The target is an HTH luxR-type domain-containing protein from Parabacteroides.

Target sequence: MDNILKNKLRERVLWFWGFFGSKRDKVAYISTEEWPYIERWTNYIFDDFLVRLSKHYPNLSHNDLRICCLIKLKVDRLHIASLMGISPSSVSTCKFRIKKKIDAGNVNKILNHMSLESYLLTF

Starting minibinder, 69 residues: LKEIERATEEFIEWVEEVIRGLRRQLASGSGDPAIIREQLRIALDLRRFFRSYLRKIRRLRREEERRRQ

Here is the predicted structure of the unmutated complex.
């Protein structure tokens, strides 16, 4: 019962962000007041994803976690930039730092063998 | 921007149906009320986020239209 609604929410949210990513229009950034809501429903839909990620990698900053949230939602890099209110080059820099922080916390340096996006989608 | 606005409106309408369904379940006493209340809180969070975001999308659309005129 609980998994049925959770699965429907997950599918509909991912469908929305997939449609969002198909458009090249500039979009509004997510405000500080809006972030707690998106974080809460992301955690519900993805089994406490941000809570688990922050516990496993305590050196991830708030902005790191927000970028990871958008990656988990399958938002493309250019729209991540718009939603975060930063440049696309800054997104690339932030993703590089996130990869280094995750690799520092892993014995096997898992991100040498898979992308950050693939890792987060399975986390 | 018009397509993103419409998609956001349709998503909110879908969330409204989810909220109504959850409220009916609570009123009828069906299911575990603690689980349903958690689900309702999440649906209300979705609605609040997307309503706030829709206002910003509408503002950007109006600015874009004014700039063209």
């Amino acid at each position: 019962m609980d998994n049925i609604l959770k699965n429907k929410l997950r599918e509909r949210v991912l469908w929305f962000w997939g449609f969002f990513g198909s458009k090249r229009d500039k979009v509004a950034y997510i405000s500080t007041e809006e972030w707690p809501y998106i974080e809460r429903w992301t955690n519900y839909i993805f089994d406490d994803f941000l809570v688990r990620l922050s516990k496993h990698y305590p050196n991830l900053s708030h902005n790191d976690l927000r970028i990871c949230c958008l990656i988990k939602l399958k938002v493309d890099r250019l729209h991540i930039a718009s939603l975060m209110g930063i440049s696309p080059s800054s997104v690339s820099t932030c993703k590089f730092r996130i990869k280094k922080k995750i690799d520092a916390g892993n014995v096997n340096k898992i991100l040498n063998h898979m992308s950050l996006e693939s890792y987060l989608l399975t986390f | 921007l018009k397509e993103i606005e419409r998609a956001t409106e349709e998503f909110i309408e879908w969330v409204e149906e989810v909220i109504r369904g959850l409220r009916r379940q609570l009123a009828s006493g069906s299911g575990d009320p603690a689980i349903i209340r958690e689900q309702l809180r999440i649906a209300l969070d979705l609605r609040r986020f997307f309503r706030s975001y829709l206002r910003k999308i509408r503002r950007l659309r109006r600015e874009e239209e004014r700039r063209r005129q």

All the structures and effects described here are computed predictions, and no binding has been measured.

## Mutant 1: Y53W

Replacing Tyr53 in the binder's second helix with tryptophan leaves predicted affinity about the same. The tyrosine lies against the target's Phe20, Ala28 and Leu83 and hydrogen bonds to the Ala28 backbone. Tryptophan keeps only Phe20 from that set and adds target Val27, while binder Glu3 loses contact with target Phe19. The hydrogen bond therefore looks dispensable. The starting sequence remains the working design.

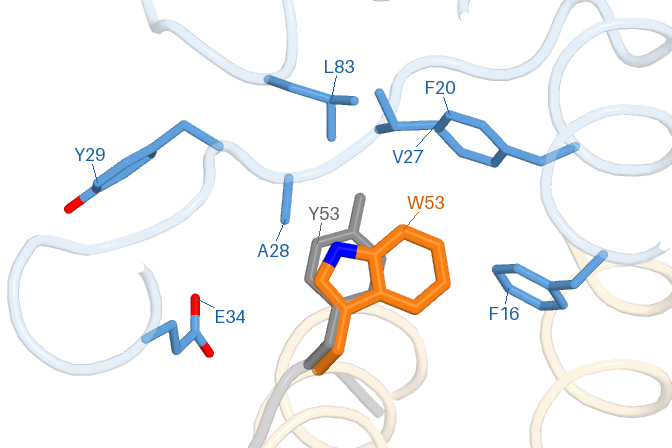
Y53W, with the old side chain in gray, the new one in orange and target residues, including Phe20, Val27, Ala28 and Leu83, in blue. In every panel, a dashed line is a polar contact in that particular model; the text goes by what most predictions agree on, which may be fewer bonds.

## Mutant 2: L1V

With valine in place of the N-terminal Leu1, the binder is about as likely to bind, by the model. Leucine both touches the target's Asp25 and makes a backbone hydrogen bond to it, whereas valine keeps just the bond. Binder Glu3 also comes off target Phe19 and sits near the like charge of Asp25. The mutation is not kept.

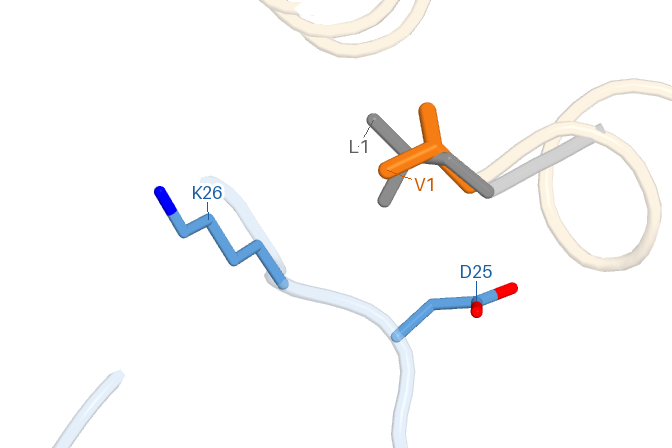
L1V beside target Asp25 and Lys26.

## Mutant 3: E38K

Reversing the charge of Glu38, in the binder's second helix, makes no real difference to predicted affinity. Glutamate and lysine both rest against the target's Tyr44. That contact probably relies on the methylene groups the two share more than on the charge at the tip. The working design keeps Glu38.

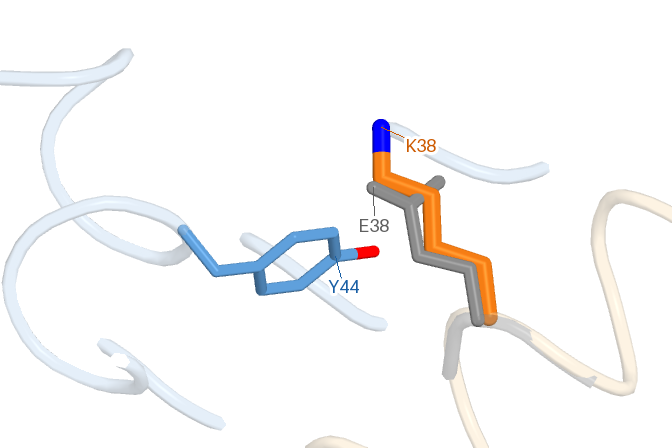
E38K next to target Tyr44.

## Mutant 4: Q39L

Predicted affinity is lower when the binder's neighboring Gln39 becomes leucine. The new side chain retains glutamine's contact with target Leu5 and adds one with Tyr44. Elsewhere, binder Thr8 reaches target Phe16 and binder Tyr53 gains a backbone hydrogen bond to target Glu34, but binder Leu60 leaves target Val27.

These changes are mostly gains and do not explain the drop. The polar amide may suit this spot better than a hydrocarbon does, and Gln39 stays.

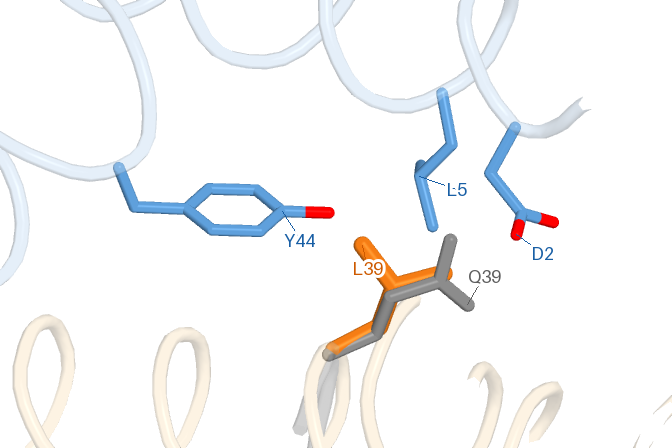
Q39L with target Asp2, Leu5 and Tyr44.

## Mutant 5: K56L

Changing Lys56, farther along the second helix, to leucine makes the binder far less likely to bind, by the model. The lysine lies against target Ala28, donates a hydrogen bond to the backbone of Tyr29 and forms a salt bridge with Glu34.

The mutant cannot be placed reliably on the target, so there are no new contacts to compare. Leucine can make neither polar interaction, which is a plausible part of the cost. The mutation is dropped.

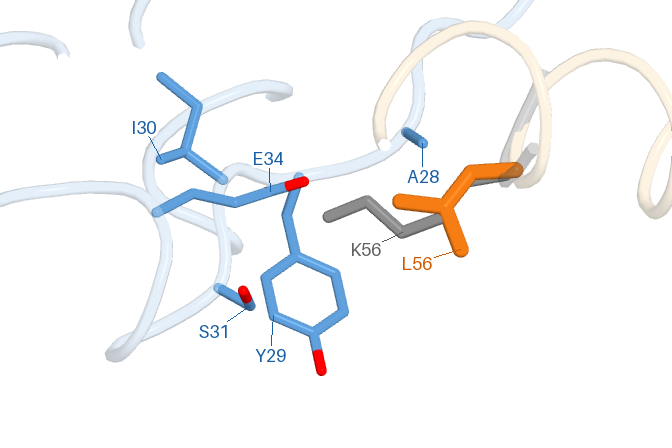
K56L and the target's Ala28, Tyr29 and Glu34.

## Mutant 6: L1G

Cutting the binder's Leu1 back to glycine gives higher predicted affinity. The backbone hydrogen bond to target Asp25 survives, and the side-chain contact goes.

Valine loses the same contact with no benefit, so the contacts alone do not account for the gain. One possibility is that a flexible terminus with no greasy side chain sits more comfortably beside a charged target loop. L1G enters the working design.

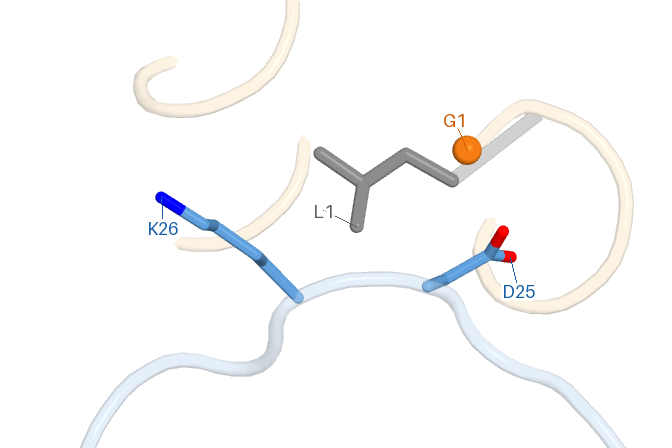
L1G near Asp25 and Lys26 of the target.

## Mutant 7: W14F

On the L1G background, swapping Trp14 in the binder's first helix for phenylalanine leaves predicted affinity essentially level. Either ring sits against Lys8, Leu9 and Arg12 on a target helix, and in the mutant, binder Leu46 also reaches Leu9.

Lysine and arginine have long hydrocarbon stems, so together with a leucine they can offer a good surface for a ring. The smaller ring seems enough to cover it, but with no clear gain this mutant is not adopted.

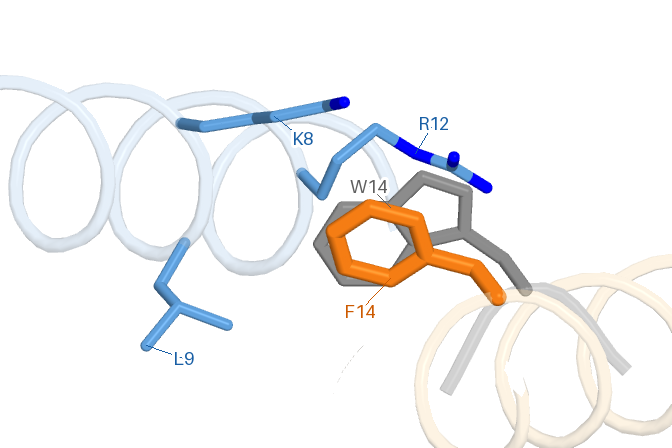
W14F against target Lys8, Leu9 and Arg12.

## Mutant 8: K56V

Valine in place of the binder's Lys56 lowers predicted affinity. It still touches target Ala28, but the hydrogen bond to the Tyr29 backbone and the salt bridge to Glu34 are gone. Binder Phe11 also loses target Val13 and Phe16, and binder Phe49 loses Glu34.

A new salt bridge from binder Arg48 to Glu34 apparently does not make up for this. Both hydrophobic replacements do worse than lysine, which suggests that its charged tip matters at this particular spot. Lys56 is retained.

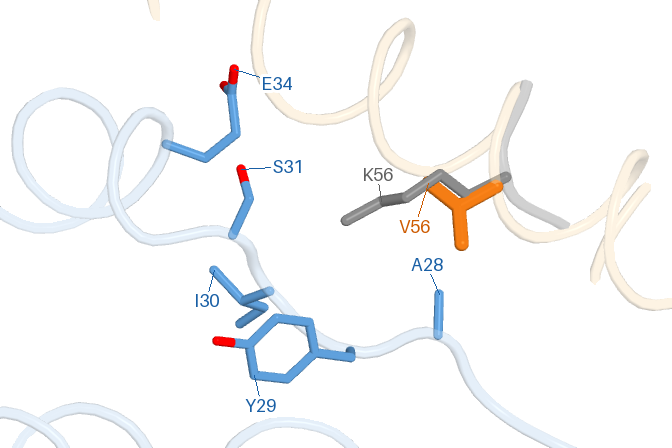
K56V among target residues including Ala28, Tyr29 and Glu34.

## Mutant 9: L60Q

The model finds the binder no more or less likely to bind with glutamine replacing Leu60, late in the second helix. In the working design, the leucine leans on target Lys26 and Val27, while glutamine only grazes those two and Ala28. Giving up this packing at no apparent cost implies that it contributes little. The working design is unchanged.

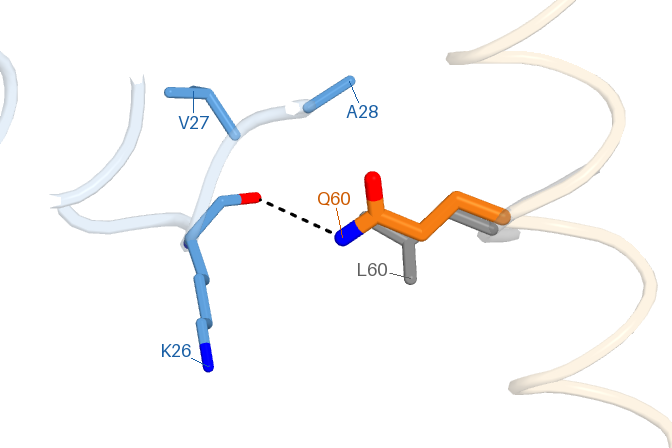
L60Q alongside target Lys26, Val27 and Ala28.

## Mutant 10: Y53L

Leucine in place of Tyr53 makes the binder more likely to bind, by the model. The tyrosine's contacts with target Phe20, Ala28 and Leu83 disappear, along with its hydrogen bond to the Ala28 backbone, and leucine settles against target Phe16 instead. Binder Phe50 also loses contact with target Trp17.

Since tryptophan at this position is neutral, a reasonable inference is that a compact aliphatic side chain fits beside Phe16 better than either large ring. How well a residue fits can matter more than how many neighbors it touches. The working design is now L1G/Y53L.

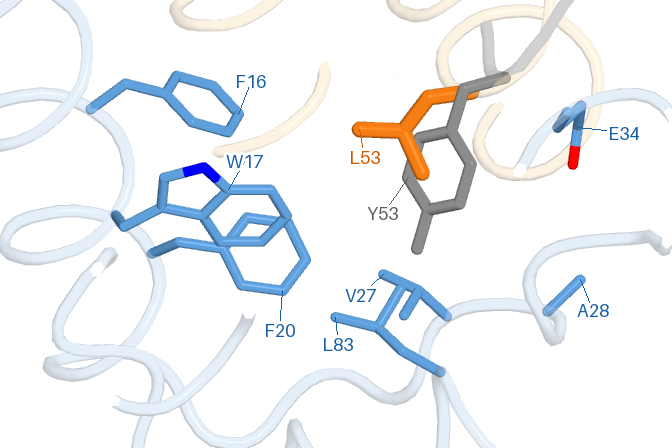
Y53L with surrounding target residues, including Phe16, Trp17, Phe20 and Ala28.

## Mutant 11: E10Y

Predicted affinity hardly moves when Glu10, in the binder's first helix, becomes tyrosine. Both side chains only brush the target's Arg12. In principle, glutamate could form a salt bridge with an arginine and tyrosine could stack on it, but neither engages it that closely here. Glu10 stays.

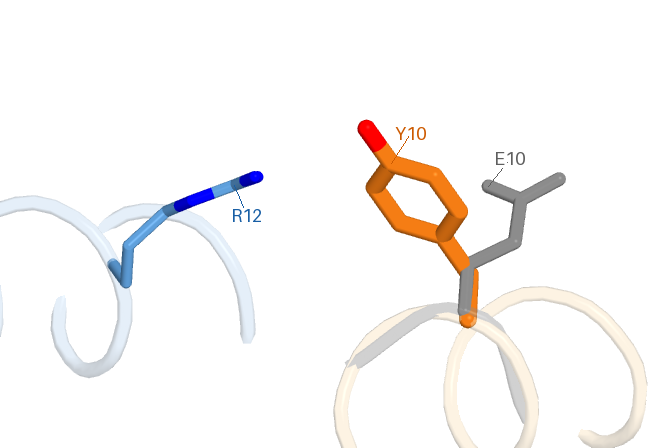
E10Y near target Arg12.

## Mutant 12: R48M

Substituting methionine for Arg48 in the binder's second helix gives much the same predicted affinity. Arginine lies along target Tyr37 and hydrogen bonds to it. Methionine preserves the packing without the bond, and binder Thr8 picks up a contact with target Phe16.

The hydrogen bond may be worth little, as is common where water can satisfy the same groups. This mutation is not carried forward.

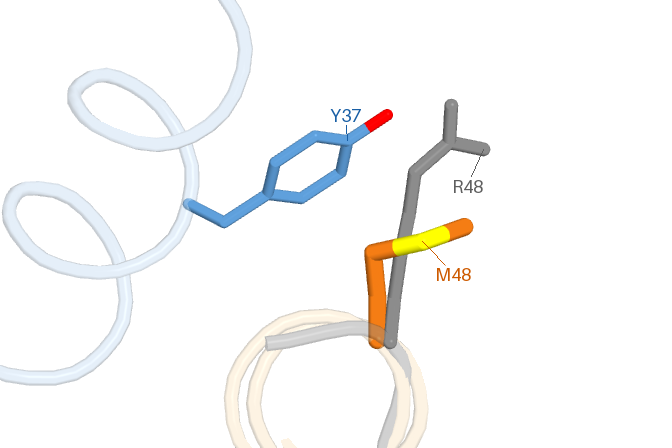
R48M beside target Tyr37.

## Mutant 13: W14Q

With glutamine replacing Trp14, the binder is less likely to bind, by the model. Tryptophan spans target Lys8, Leu9 and Arg12, but glutamine reaches only Arg12. Binder Glu38 also loses target Tyr44, although binder Gln39 gains a hydrogen bond to target Asp2 and binder Leu46 meets target Leu9.

The likely problem is that a narrow, polar side chain cannot cover this patch the way a broad, nonpolar ring does. The working design remains L1G/Y53L.

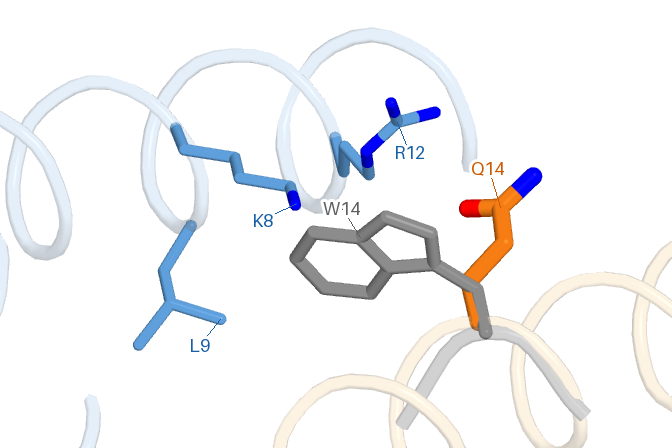
W14Q facing target Lys8, Leu9 and Arg12.

## Mutant 14: F11M

Turning Phe11 of the binder's first helix into methionine has no clear effect on predicted affinity. Methionine touches the same target residues as the ring: Arg12, Val13 and Phe16. Elsewhere, binder Phe49 gains target Trp17, while binder Ile35 and Phe50 lose target Asp2 and Trp41, respectively.

A sizeable hydrophobic side chain seems to serve here whether or not it is aromatic. Phe11 is left in place.

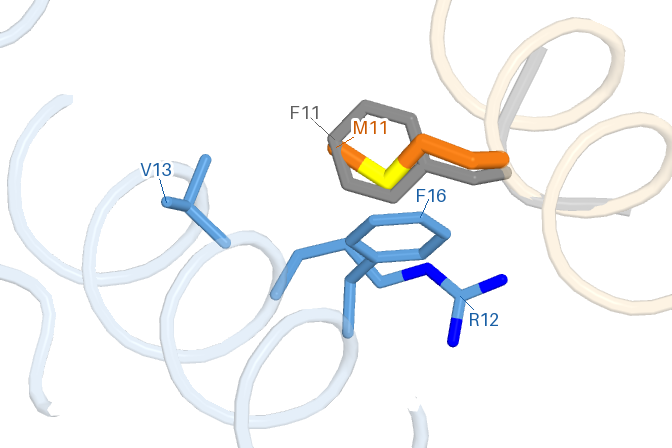
F11M with target Arg12, Val13 and Phe16.

## Mutant 15: W14F

Made this time on L1G/Y53L, the change from Trp14 to phenylalanine gives the binder higher predicted affinity. As before, phenylalanine keeps tryptophan's contacts with target Lys8, Leu9 and Arg12, and binder Leu46 gains Leu9. That extra contact cannot be sufficient, because it also appears in the earlier, neutral W14F and in the unfavorable W14Q.

The two W14F mutants differ only by Y53L, so the benefit appears to depend on that background, though the contacts do not show why. A neutral mutation can be worth retesting once another part of the interface has changed. The working design becomes L1G/W14F/Y53L.

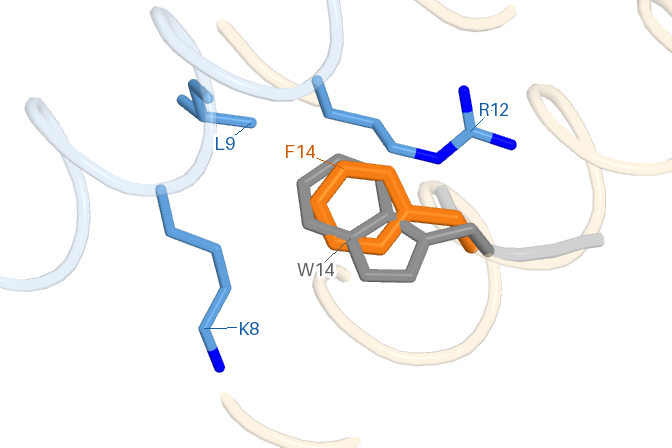
W14F and the target's Lys8, Leu9 and Arg12.

## Mutant 16: F14A

Predicted affinity is far lower when the binder's Phe14 is trimmed to alanine. The methyl group no longer reaches target Lys8 or Leu9 and scarcely meets Arg12. Binder Leu22 loses its contact with target Leu5 as well.

Together with the glutamine result, this suggests that a large nonpolar surface at position 14 helps anchor the first helix to the target. Phe14 is kept.

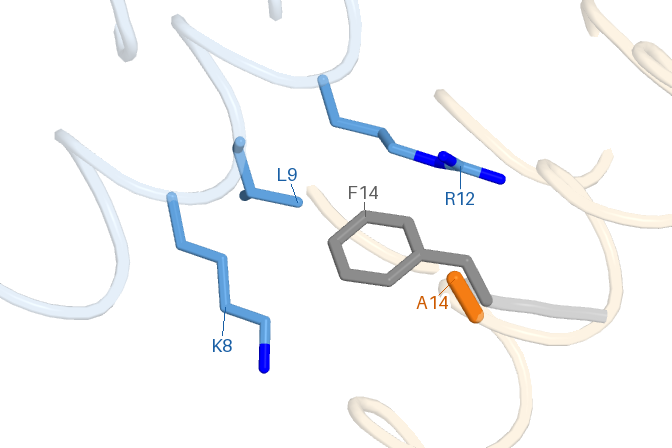
F14A opposite target Lys8, Leu9 and Arg12.

## The final design and what the predictions favor

The best design overall is L1G/W14F/Y53L. It is far more likely to bind than the starting sequence, by the model, and its interface is predicted with confidence.

Final sequence: GKEIERATEEFIEFVEEVIRGLRRQLASGSGDPAIIREQLRIALDLRRFFRSLLRKIRRLRREEERRRQ

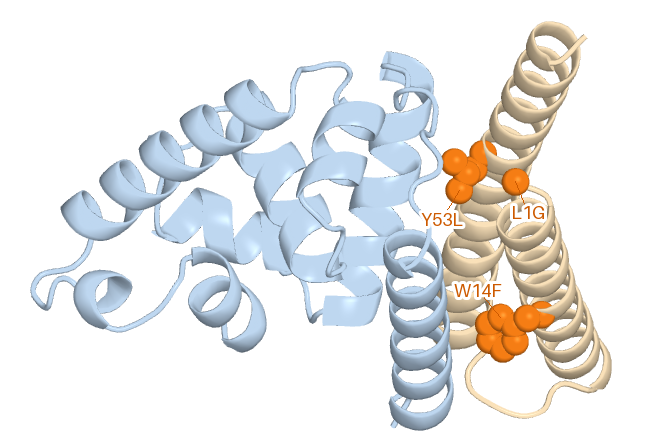
The whole final complex, with the target in pale blue, the binder in pale orange and the side chains that differ from the start as orange spheres.

The predictions favor a largely hydrophobic face spread over two binder helices, with two clear side-chain preferences. Position 14 wants an aromatic ring over target Lys8, Leu9 and Arg12, with phenylalanine doing best once Leu53 is present. Position 56 wants lysine, which can reach both target Glu34 and the Tyr29 backbone. Smaller residues are preferred at two other binder positions: leucine at 53, against target Phe16, and glycine at 1, where the backbone alone bonds to target Asp25.

The modelled hydrophobic face also includes binder Phe11, Val18, Leu22, Ile42, Leu46, Phe49 and Phe50, which cover target residues such as Leu5, Leu9, Phe16 and Trp41. Of these binder positions, only 11 is varied, and it accepts methionine. Binder positions 10, 38, 48 and 60 each tolerate the one substitution tried, so they look like places with some freedom.

The changes to avoid, according to the predictions, are a small or polar residue at binder position 14, a hydrophobic replacement for Lys56, and leucine in place of Gln39, whose amide hydrogen bonds to target Tyr44 in the final model.